Designing a nanobody against an actinomycete sulfurtransferase

The target is a sulfurtransferase from Actinomycetes, or possibly one domain of it. Its binding site combines a nonpolar patch with exposed backbone and several acidic side chains.

Target sequence: MGADALERVAVVVDARAPERFRGEAEPVDPVAGHVPGAVNVDTARNLDNHGHFRGAAELRELYAGVGATEGADVAAYCGSGVTATHDILAMEVAGIHSALFASSWSGWVADPEHPVERG

Starting nanobody: QVQLVETGGGLVQTGGSLRLSCKASGRTNRIKKMGWFRQAPGKERDFVAKISVAGGTTTYADSVKGRFTISRDNASNMVYLLMNNLKPEDTAVYYCAALHIFSSRPFTADGSSYWGQGTQVTVSS

The two are predicted to dock like this:
């Protein structure tokens, strides 16, 4: 995703567990928290009780609840860039196109000039 | 999605002082750097000063070091440029600029994400 595309992103989805998002636990990186303005959808929320992706309508409602809708510019990240693809695939099932912020939390906090939010 | 509005420009005598203000509004949590550029007639837009949102690190152009001070009020999303010991060479339109948190571009005239409309500063002899 090019620089212009990232700057137009309306919704940034953090795919990590809620405690990492809130800054309550950070077992990997030196700084706890999340990208300013990000919303949290843990990958576990994409799955039903049997470990299958939820249906398109349910996923659409889930992501609409955090502002991620069809036609919106959406990006997703996680700790290191791997598990965010789970949220991206779930959004594709819901008809929502999104891009991967591949460097993710680890890449974000590697630059000390990047601001951080907690809570 | 971020709007920048400058105020505080005007006419001042050589050796005088002026404080510019820039109010950021909208999605201000999408900003990682803010600062000032200036453009004199017939010249390119030149860097003046910048401040990082994280940690408040400041950088100045050599031509203004020791005379200008940039500061930021996080609560109000205001950035200020205090200009002391003004010279006729400082005469320009001053622009507030901001760099998006996702931008990989340097904070330059070509790389900045958001711009204000500018405020005129005129330094008379």
């Amino acid at each position: 995703m090019g620089a212009d595309a990232l700057e137009r992103v309306a919704v940034v989805v953090d795919a990590r567990a809620p405690e990492r998002f809130r800054g309550e636990a950070e077992p990997v990186d030196p700084v706890a928290g999340h990208v300013p303005g990000a919303v949290n959808v843990d990958t576990a929320r994409n799955l039903d009780n049997h470990g299958h992706f939820r249906g398109a309508a349910e996923l659409r409602e889930l992501y609409a609840g955090v502002g991620a809708t069809e036609g919106a510019d959406v990006a997703a990240y996680c700790g290191s860039g791997v598990t965010a693809t789970h949220d991206i695939l779930a959004m594709e099932v819901a008809g929502i196109h999104s891009a991967l912020f591949a460097s993710s939390w680890s890449g974000w906090v590697a630059d000390p000039e990047h601001p951080v939010e907690r809570g | 999605q971020v709007q920048l509005v400058e105020t505080g420009g005007g006419l001042v005598q050589t050796g005088g002082s002026l404080r510019l203000s820039c109010k950021a509004s909208g999605r201000t949590n999408r900003i990682k750097k803010m600062g000032w550029f200036r453009q004199a007639p017939g010249k390119e837009r030149d860097f003046v000063a910048k401040i990082s949102v994280a940690g408040g690190t400041t950088t100045y152009a050599d031509s203004v070091k020791g005379r200008f001070t940039i500061s930021r009020d996080n609560a109000s999303n205001m950035v200020y440029l205090l200009m002391n010991n003004l010279k006729p060479e400082d005469t320009a339109v001053y622009y507030c600029a901001a760099l998006h948190i996702f931008s990989s571009r340097p904070f330059t005239a070509d790389g900045s994400s958001y711009w204000g409309q500018g405020t005129q500063v005129t330094v008379s002899s």

Nothing here rests on measurement; all structures and effects on binding are predicted. Residues are numbered sequentially along each chain, without an antibody numbering scheme.

At the start, the binder's CDR3 loop sets Phe102 against target Leu6, Val12, Val35, Phe101 and Trp108, with Ile101 alongside and His100 and Ser103 at target Glu7. From CDR1, Arg27 and Arg30 hydrogen-bond to target backbone, while Lys32 and Lys33 meet target His114 and Glu113. CDR2 also touches Glu113. Each variant modifies the baseline, the best design so far, and its replacements are kept only if it becomes the new baseline.

1. Next to the baseline, the variant combining Lys32 to Glu, Phe102 to Leu and Ser104 to Gly is predicted to bind far worse. It has no reliable pose, so its contacts are unknown. Lys32 loses its positive charge near target His114 and acidic Glu113, and Phe102 loses its ring. Either could matter, but this combination cannot separate them.

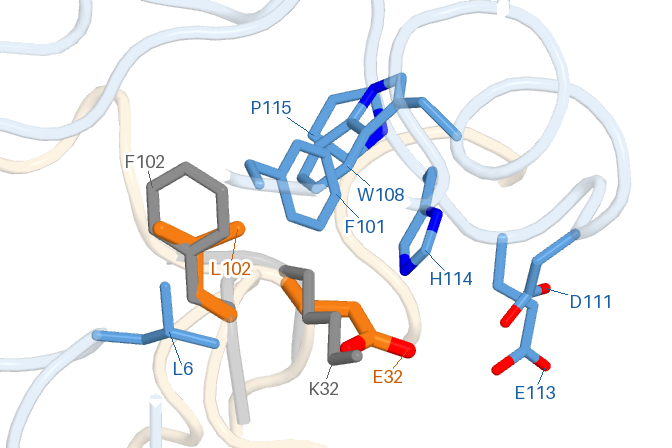
Phe102 to Leu and Lys32 to Glu, laid onto the earlier pose near target Leu6, Trp108 and His114, with old side chains gray, new ones orange and target residues blue. Here and below, any dashes link polar atoms that lie close in one sampled model; the description keeps to bonds found in a majority of the models.

2. For Ser113 to Arg in CDR3, we'd expect binding on par with the baseline's. Serine only grazes target Glu7, whereas arginine forms a salt bridge with it. Binder Ala54 and Phe102 gain some packing, but Lys32 loses its hydrogen bond to target His114. An added charge pair need not bring a net gain.

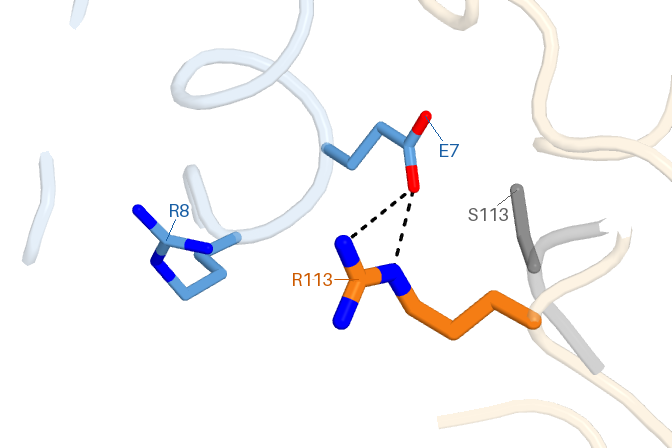
Ser113 to Arg in the binder, with target Glu7 and Arg8.

3. Relative to the baseline, Ser103 to Thr gives a roughly equivalent binder in the prediction. Threonine keeps the hydroxyl and the hydrogen bond to target Glu7, and adds packing against it. The Lys32 hydrogen bond disappears again. Either small hydroxyl side chain seems to serve.

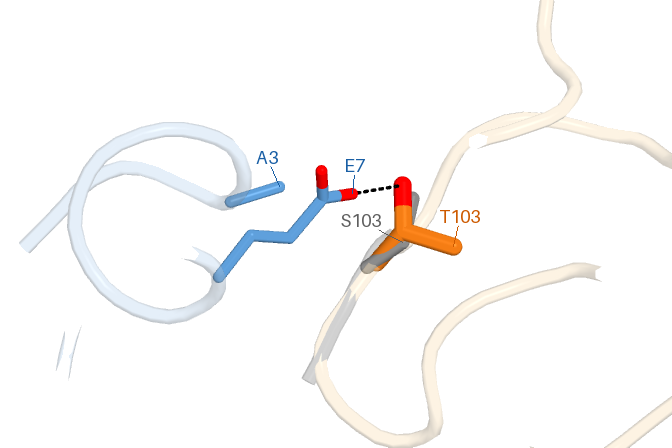
Ser103 to Thr, with target Ala3 and Glu7.

4. With Arg27 to Thr, Ser52 to Glu and Phe102 to Tyr, the binder is expected to bind far less tightly. No convincing pose emerges. Threonine may be too short to reach target Ala10 as arginine does, glutamate may repel target Glu113, and tyrosine brings a hydroxyl to a nonpolar patch. Their individual costs are unknown.

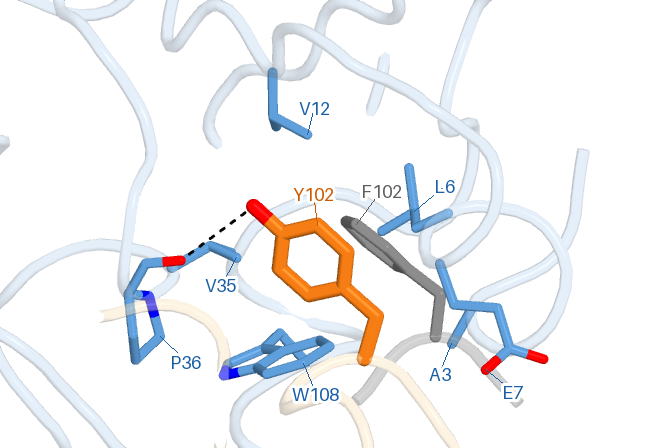
Phe102 to Tyr, with target Leu6, Val12, Val35 and Trp108.

5. The binder bearing Arg30 to Lys is predicted to underperform the baseline. Arginine hydrogen-bonds to the backbone of target Val9 and Ala10, while lysine turns to that of Pro36. Binder Asn29 gains a hydrogen bond to target Glu117, and Lys32 loses its own. Positive charge alone appears insufficient; arginine's broad guanidinium group probably suits the two backbone sites better.

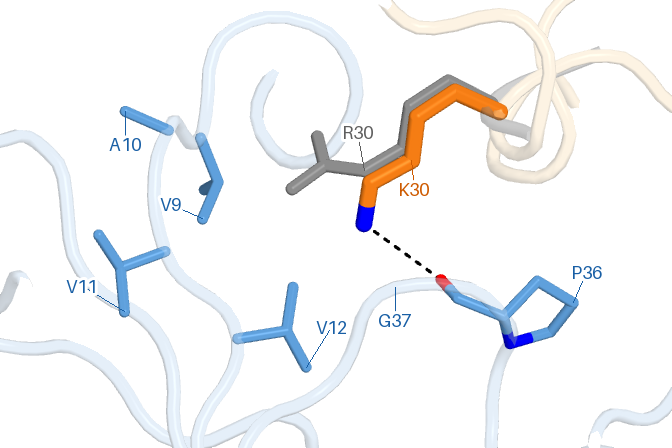
Arg30 to Lys, with target Val9, Ala10 and Pro36.

6. Next to the baseline, the variant with only Phe102 to Leu is predicted to bind far worse. It cannot be placed with confidence. Leucine is still hydrophobic, so the patch around target Leu6, Val12 and Trp108 seems to need phenylalanine's particular size and flat shape. This replacement alone could account for variant 1.

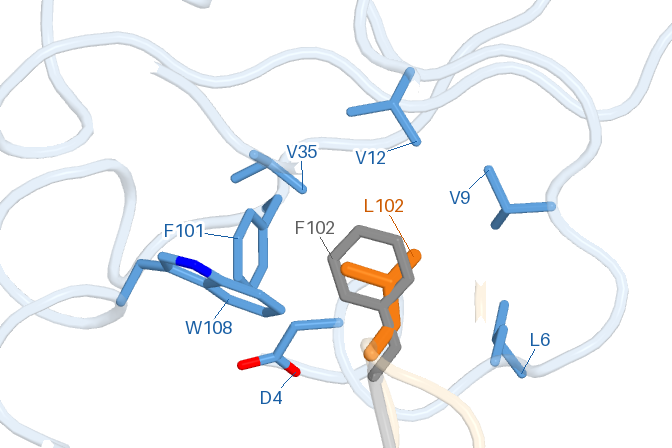
Phe102 to Leu, with target Leu6, Val12, Val35, Phe101 and Trp108.

7. For Ser113 to Pro, we'd expect about the same binding as the baseline's. The faint contact with target Glu7 goes, as does the Lys32 hydrogen bond. Serine, arginine and proline all fare alike, suggesting that this binder position contributes little.

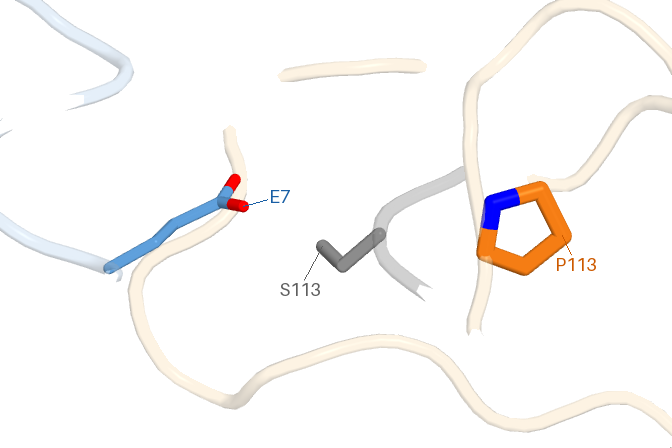
Ser113 to Pro in the binder, with target Glu7.

8. Relative to the baseline, Asn29 to Lys in CDR1 improves predicted binding. Asparagine only brushes target Pro36, Gly37 and Glu117. The longer lysine packs against Pro36 and Glu117 and forms a salt bridge with the latter, which likely explains the gain. The Lys32 hydrogen bond is lost once more and seems dispensable. This variant becomes the baseline.

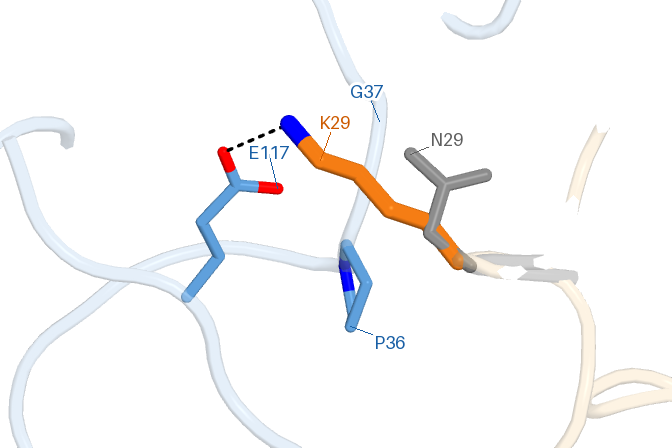
Asn29 to Lys, with target Pro36, Gly37 and Glu117.

9. With Arg30 to Met, the binder is expected to bind less tightly. Methionine's side chain cannot donate hydrogen bonds to the backbone of target Val9 and Ala10, and it merely skims Pro36 and Gly37. Together with variant 5, this suggests that neither length nor charge substitutes for arginine's hydrogen bonding.

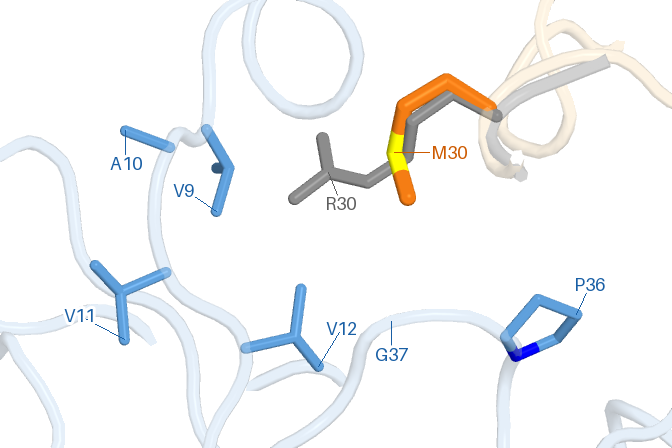
Arg30 to Met, with target Val9, Ala10, Pro36 and Gly37.

10. The binder bearing Gly55 to Arg, Ser112 to Ala and Tyr114 to Trp is predicted to outperform the baseline. Arg55 lets CDR2 pack against target Pro112, where glycine had no lasting contact. The two CDR3 positions make no stable target contact before or after. Arg55 offers the visible explanation, though the others could help indirectly. All three enter the baseline.

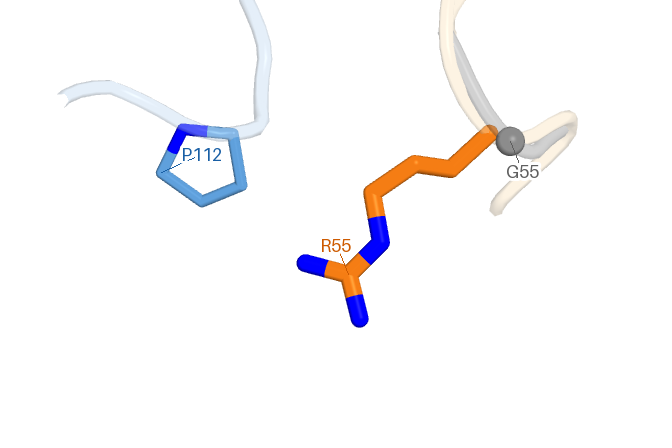
Gly55 to Arg, with target Pro112.

11. Next to the baseline, the Ser104 to Trp variant is predicted to bind worse. Serine hardly reaches target Ala3, whereas tryptophan packs against it and hydrogen-bonds to Asp4. However, neighboring binder Arg105 loses the salt bridge it makes with target Glu7 in the baseline. That loss may outweigh the new contacts.

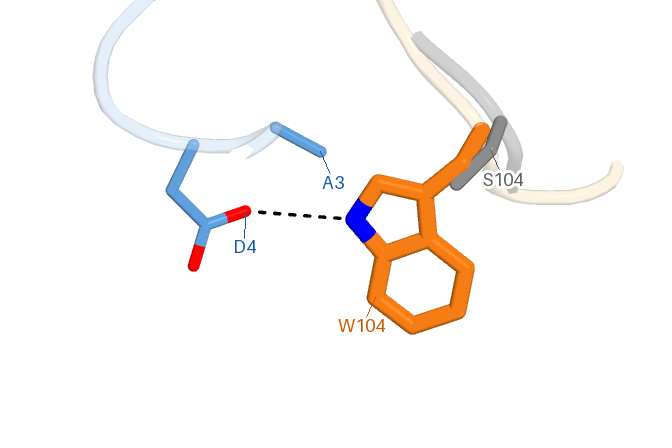
Ser104 to Trp, with target Ala3 and Asp4.

12. For His100 to Gln, Ser103 to Glu and Ser104 to Gly together, we'd expect far weaker binding than the baseline's. There is no dependable pose. His100 and Ser103 both hydrogen-bond to target Glu7 in the baseline, and putting a carboxylate beside that glutamate plausibly causes repulsion. The glutamine or the more flexible glycine could also contribute.

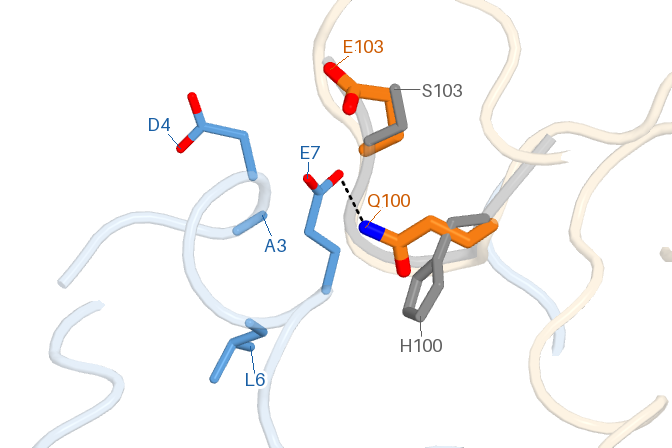
His100 to Gln and Ser103 to Glu, with target Ala3, Asp4, Leu6 and Glu7.

13. Relative to the baseline, Lys29 to Ser, Lys32 to Tyr and Ile101 to Met make a far poorer binder in the prediction. The pose becomes uncertain. Serine cannot keep the salt bridge to target Glu117, and the other replacements alter residues lying against target Pro115. No single one can be blamed.

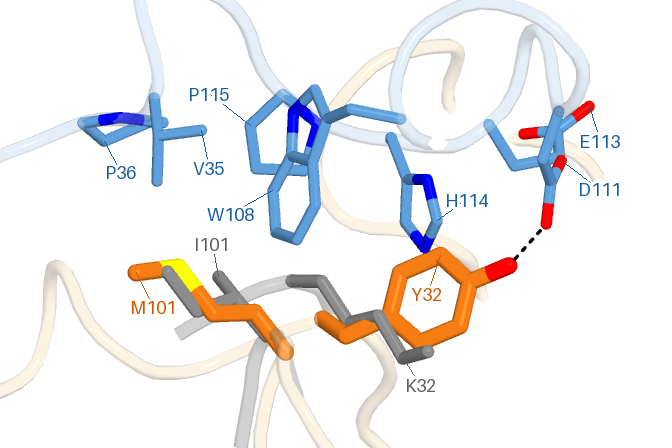
Ile101 to Met and Lys32 to Tyr, with target Trp108, His114 and Pro115.

14. With Phe102 to Pro, the binder is expected to bind far less tightly. Again no trustworthy pose results. Proline is too small to cover target Leu6, Val12, Phe101 and Trp108 as phenylalanine does, and its restricted backbone may also distort CDR3.

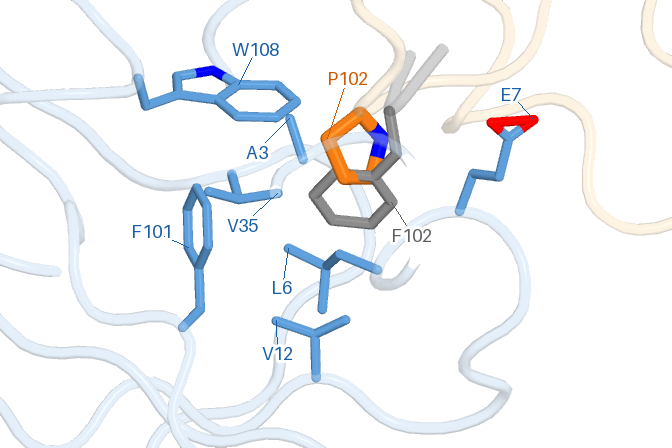
Phe102 to Pro, with target Leu6, Val12, Phe101 and Trp108.

15. The binder bearing Lys29 to Tyr, Arg30 to Val and Ala54 to Trp is predicted to fall far below the baseline. It finds no settled pose. The replacements remove the groups that bond to target Glu117, Val9 and Ala10, and add bulk beside Glu113. Losing Arg30 is already known to cost something, but its share here is unclear.

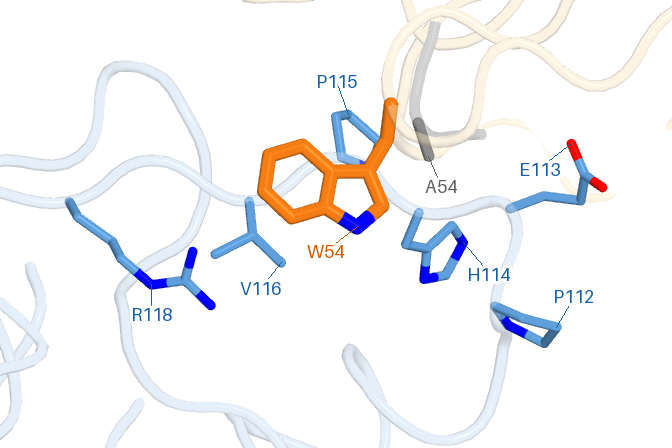
Ala54 to Trp, with target Pro112, Glu113, His114 and Pro115.

16. Next to the baseline, the variant with Ser52 to Gly, Ile101 to Met and Ser104 to Arg is predicted to bind better. Flexible methionine keeps isoleucine's packing on target Trp108 and Pro115 and extends it to Val35 and Pro36. Arg104 packs against target Ala3 and, unlike tryptophan, spares the Arg105 salt bridge. Gly52 just grazes target Glu113, which serine no longer holds in the baseline. All three are kept, with credit undivided. Methionine by itself is thus unlikely to explain variant 13.

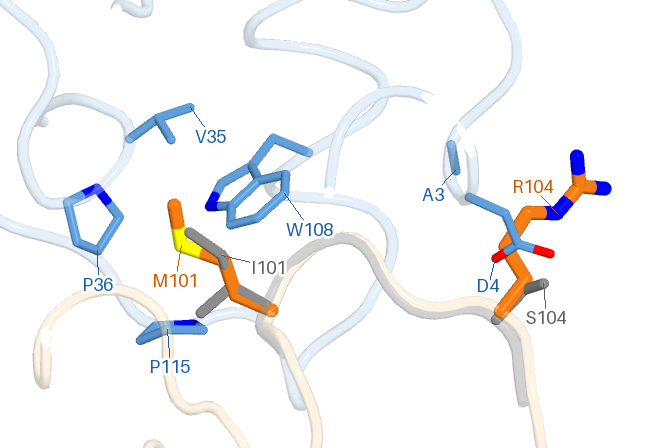
Ile101 to Met and Ser104 to Arg, with target Ala3, Val35, Pro36, Trp108 and Pro115.

17. For His100 to Asn, we'd expect stronger binding than the baseline's. Asparagine still packs against target Glu7 but gives up the hydrogen bond to its backbone. Meanwhile, binder Phe102 gains packing on Glu7 and recovers a contact with Val35 that had lapsed. The smaller neighbor may let the ring settle better. Asn100 joins the baseline.

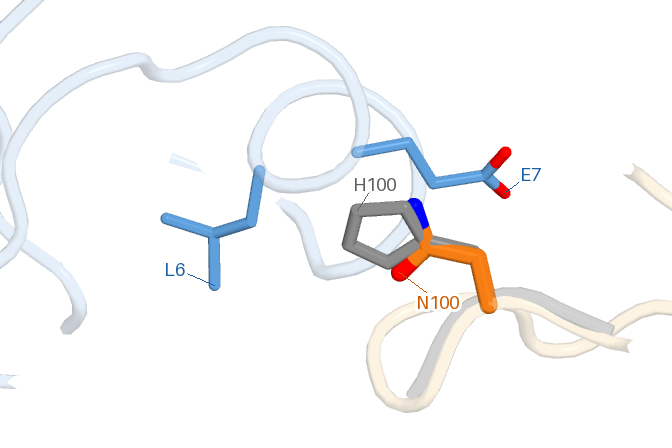
His100 to Asn, with target Leu6 and Glu7.

18. Relative to the baseline, Gly52 to Asn, Phe102 to Ile and Arg105 to Asp give a far poorer predicted binder. No pose is well supported. Isoleucine removes the ring from the nonpolar patch, aspartate puts a like charge in place of target Glu7's salt-bridge partner, and asparagine adds bulk near Glu113. Earlier variants make the ring a strong suspect, although it is not isolated here.

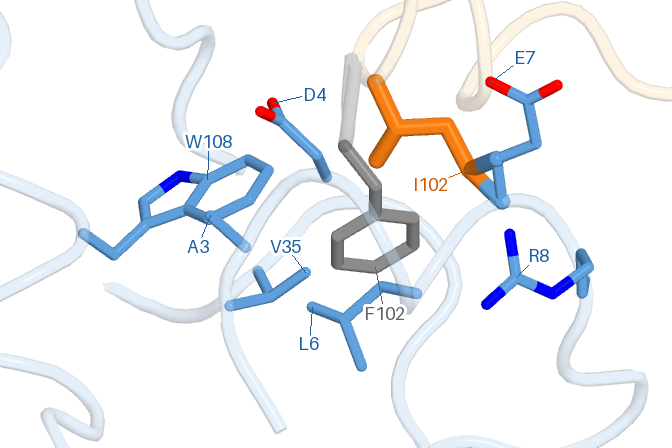
Phe102 to Ile, with target Leu6, Glu7, Val35 and Trp108.

The best design overall is variant 17, which has a confidently modelled interface and is predicted to bind far better than the start. It carries Lys29, Gly52, Arg55, Asn100, Met101, Arg104, Ala112 and Trp114.

Final nanobody: QVQLVETGGGLVQTGGSLRLSCKASGRTKRIKKMGWFRQAPGKERDFVAKIGVARGTTTYADSVKGRFTISRDNASNMVYLLMNNLKPEDTAVYYCAALNMFSRRPFTADGASWWGQGTQVTVSS

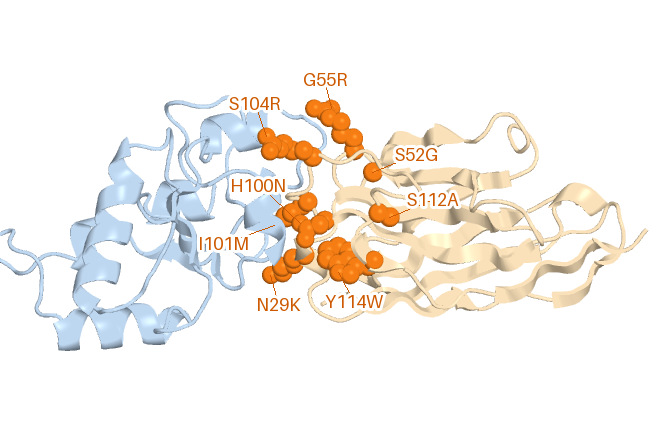
The whole final complex, with the target pale blue, the binder pale orange and side chains that differ from the start as orange spheres.

Above all, the predictions favor phenylalanine at binder position 102, against target Leu6, Val12, Val35 and Trp108. Beside it, they favor a small amide at 100 and accommodate a flexible nonpolar chain at 101. Around this core, they favor Arg30 for the backbone of target Val9 and Ala10, and Lys29 for target Glu117. Target Glu7 is well served by a small hydroxyl at 103 and by Arg105. Arg27 holds target Ala10 throughout, while Arg55 and Arg104 add edge packing, though none of the three is tested alone.

The predictions argue against replacing Phe102 or Arg30, and against gaining edge contacts at the expense of the Arg105 salt bridge. Acidic side chains facing the target's glutamates also look unfavorable, although that evidence comes only from combined replacements.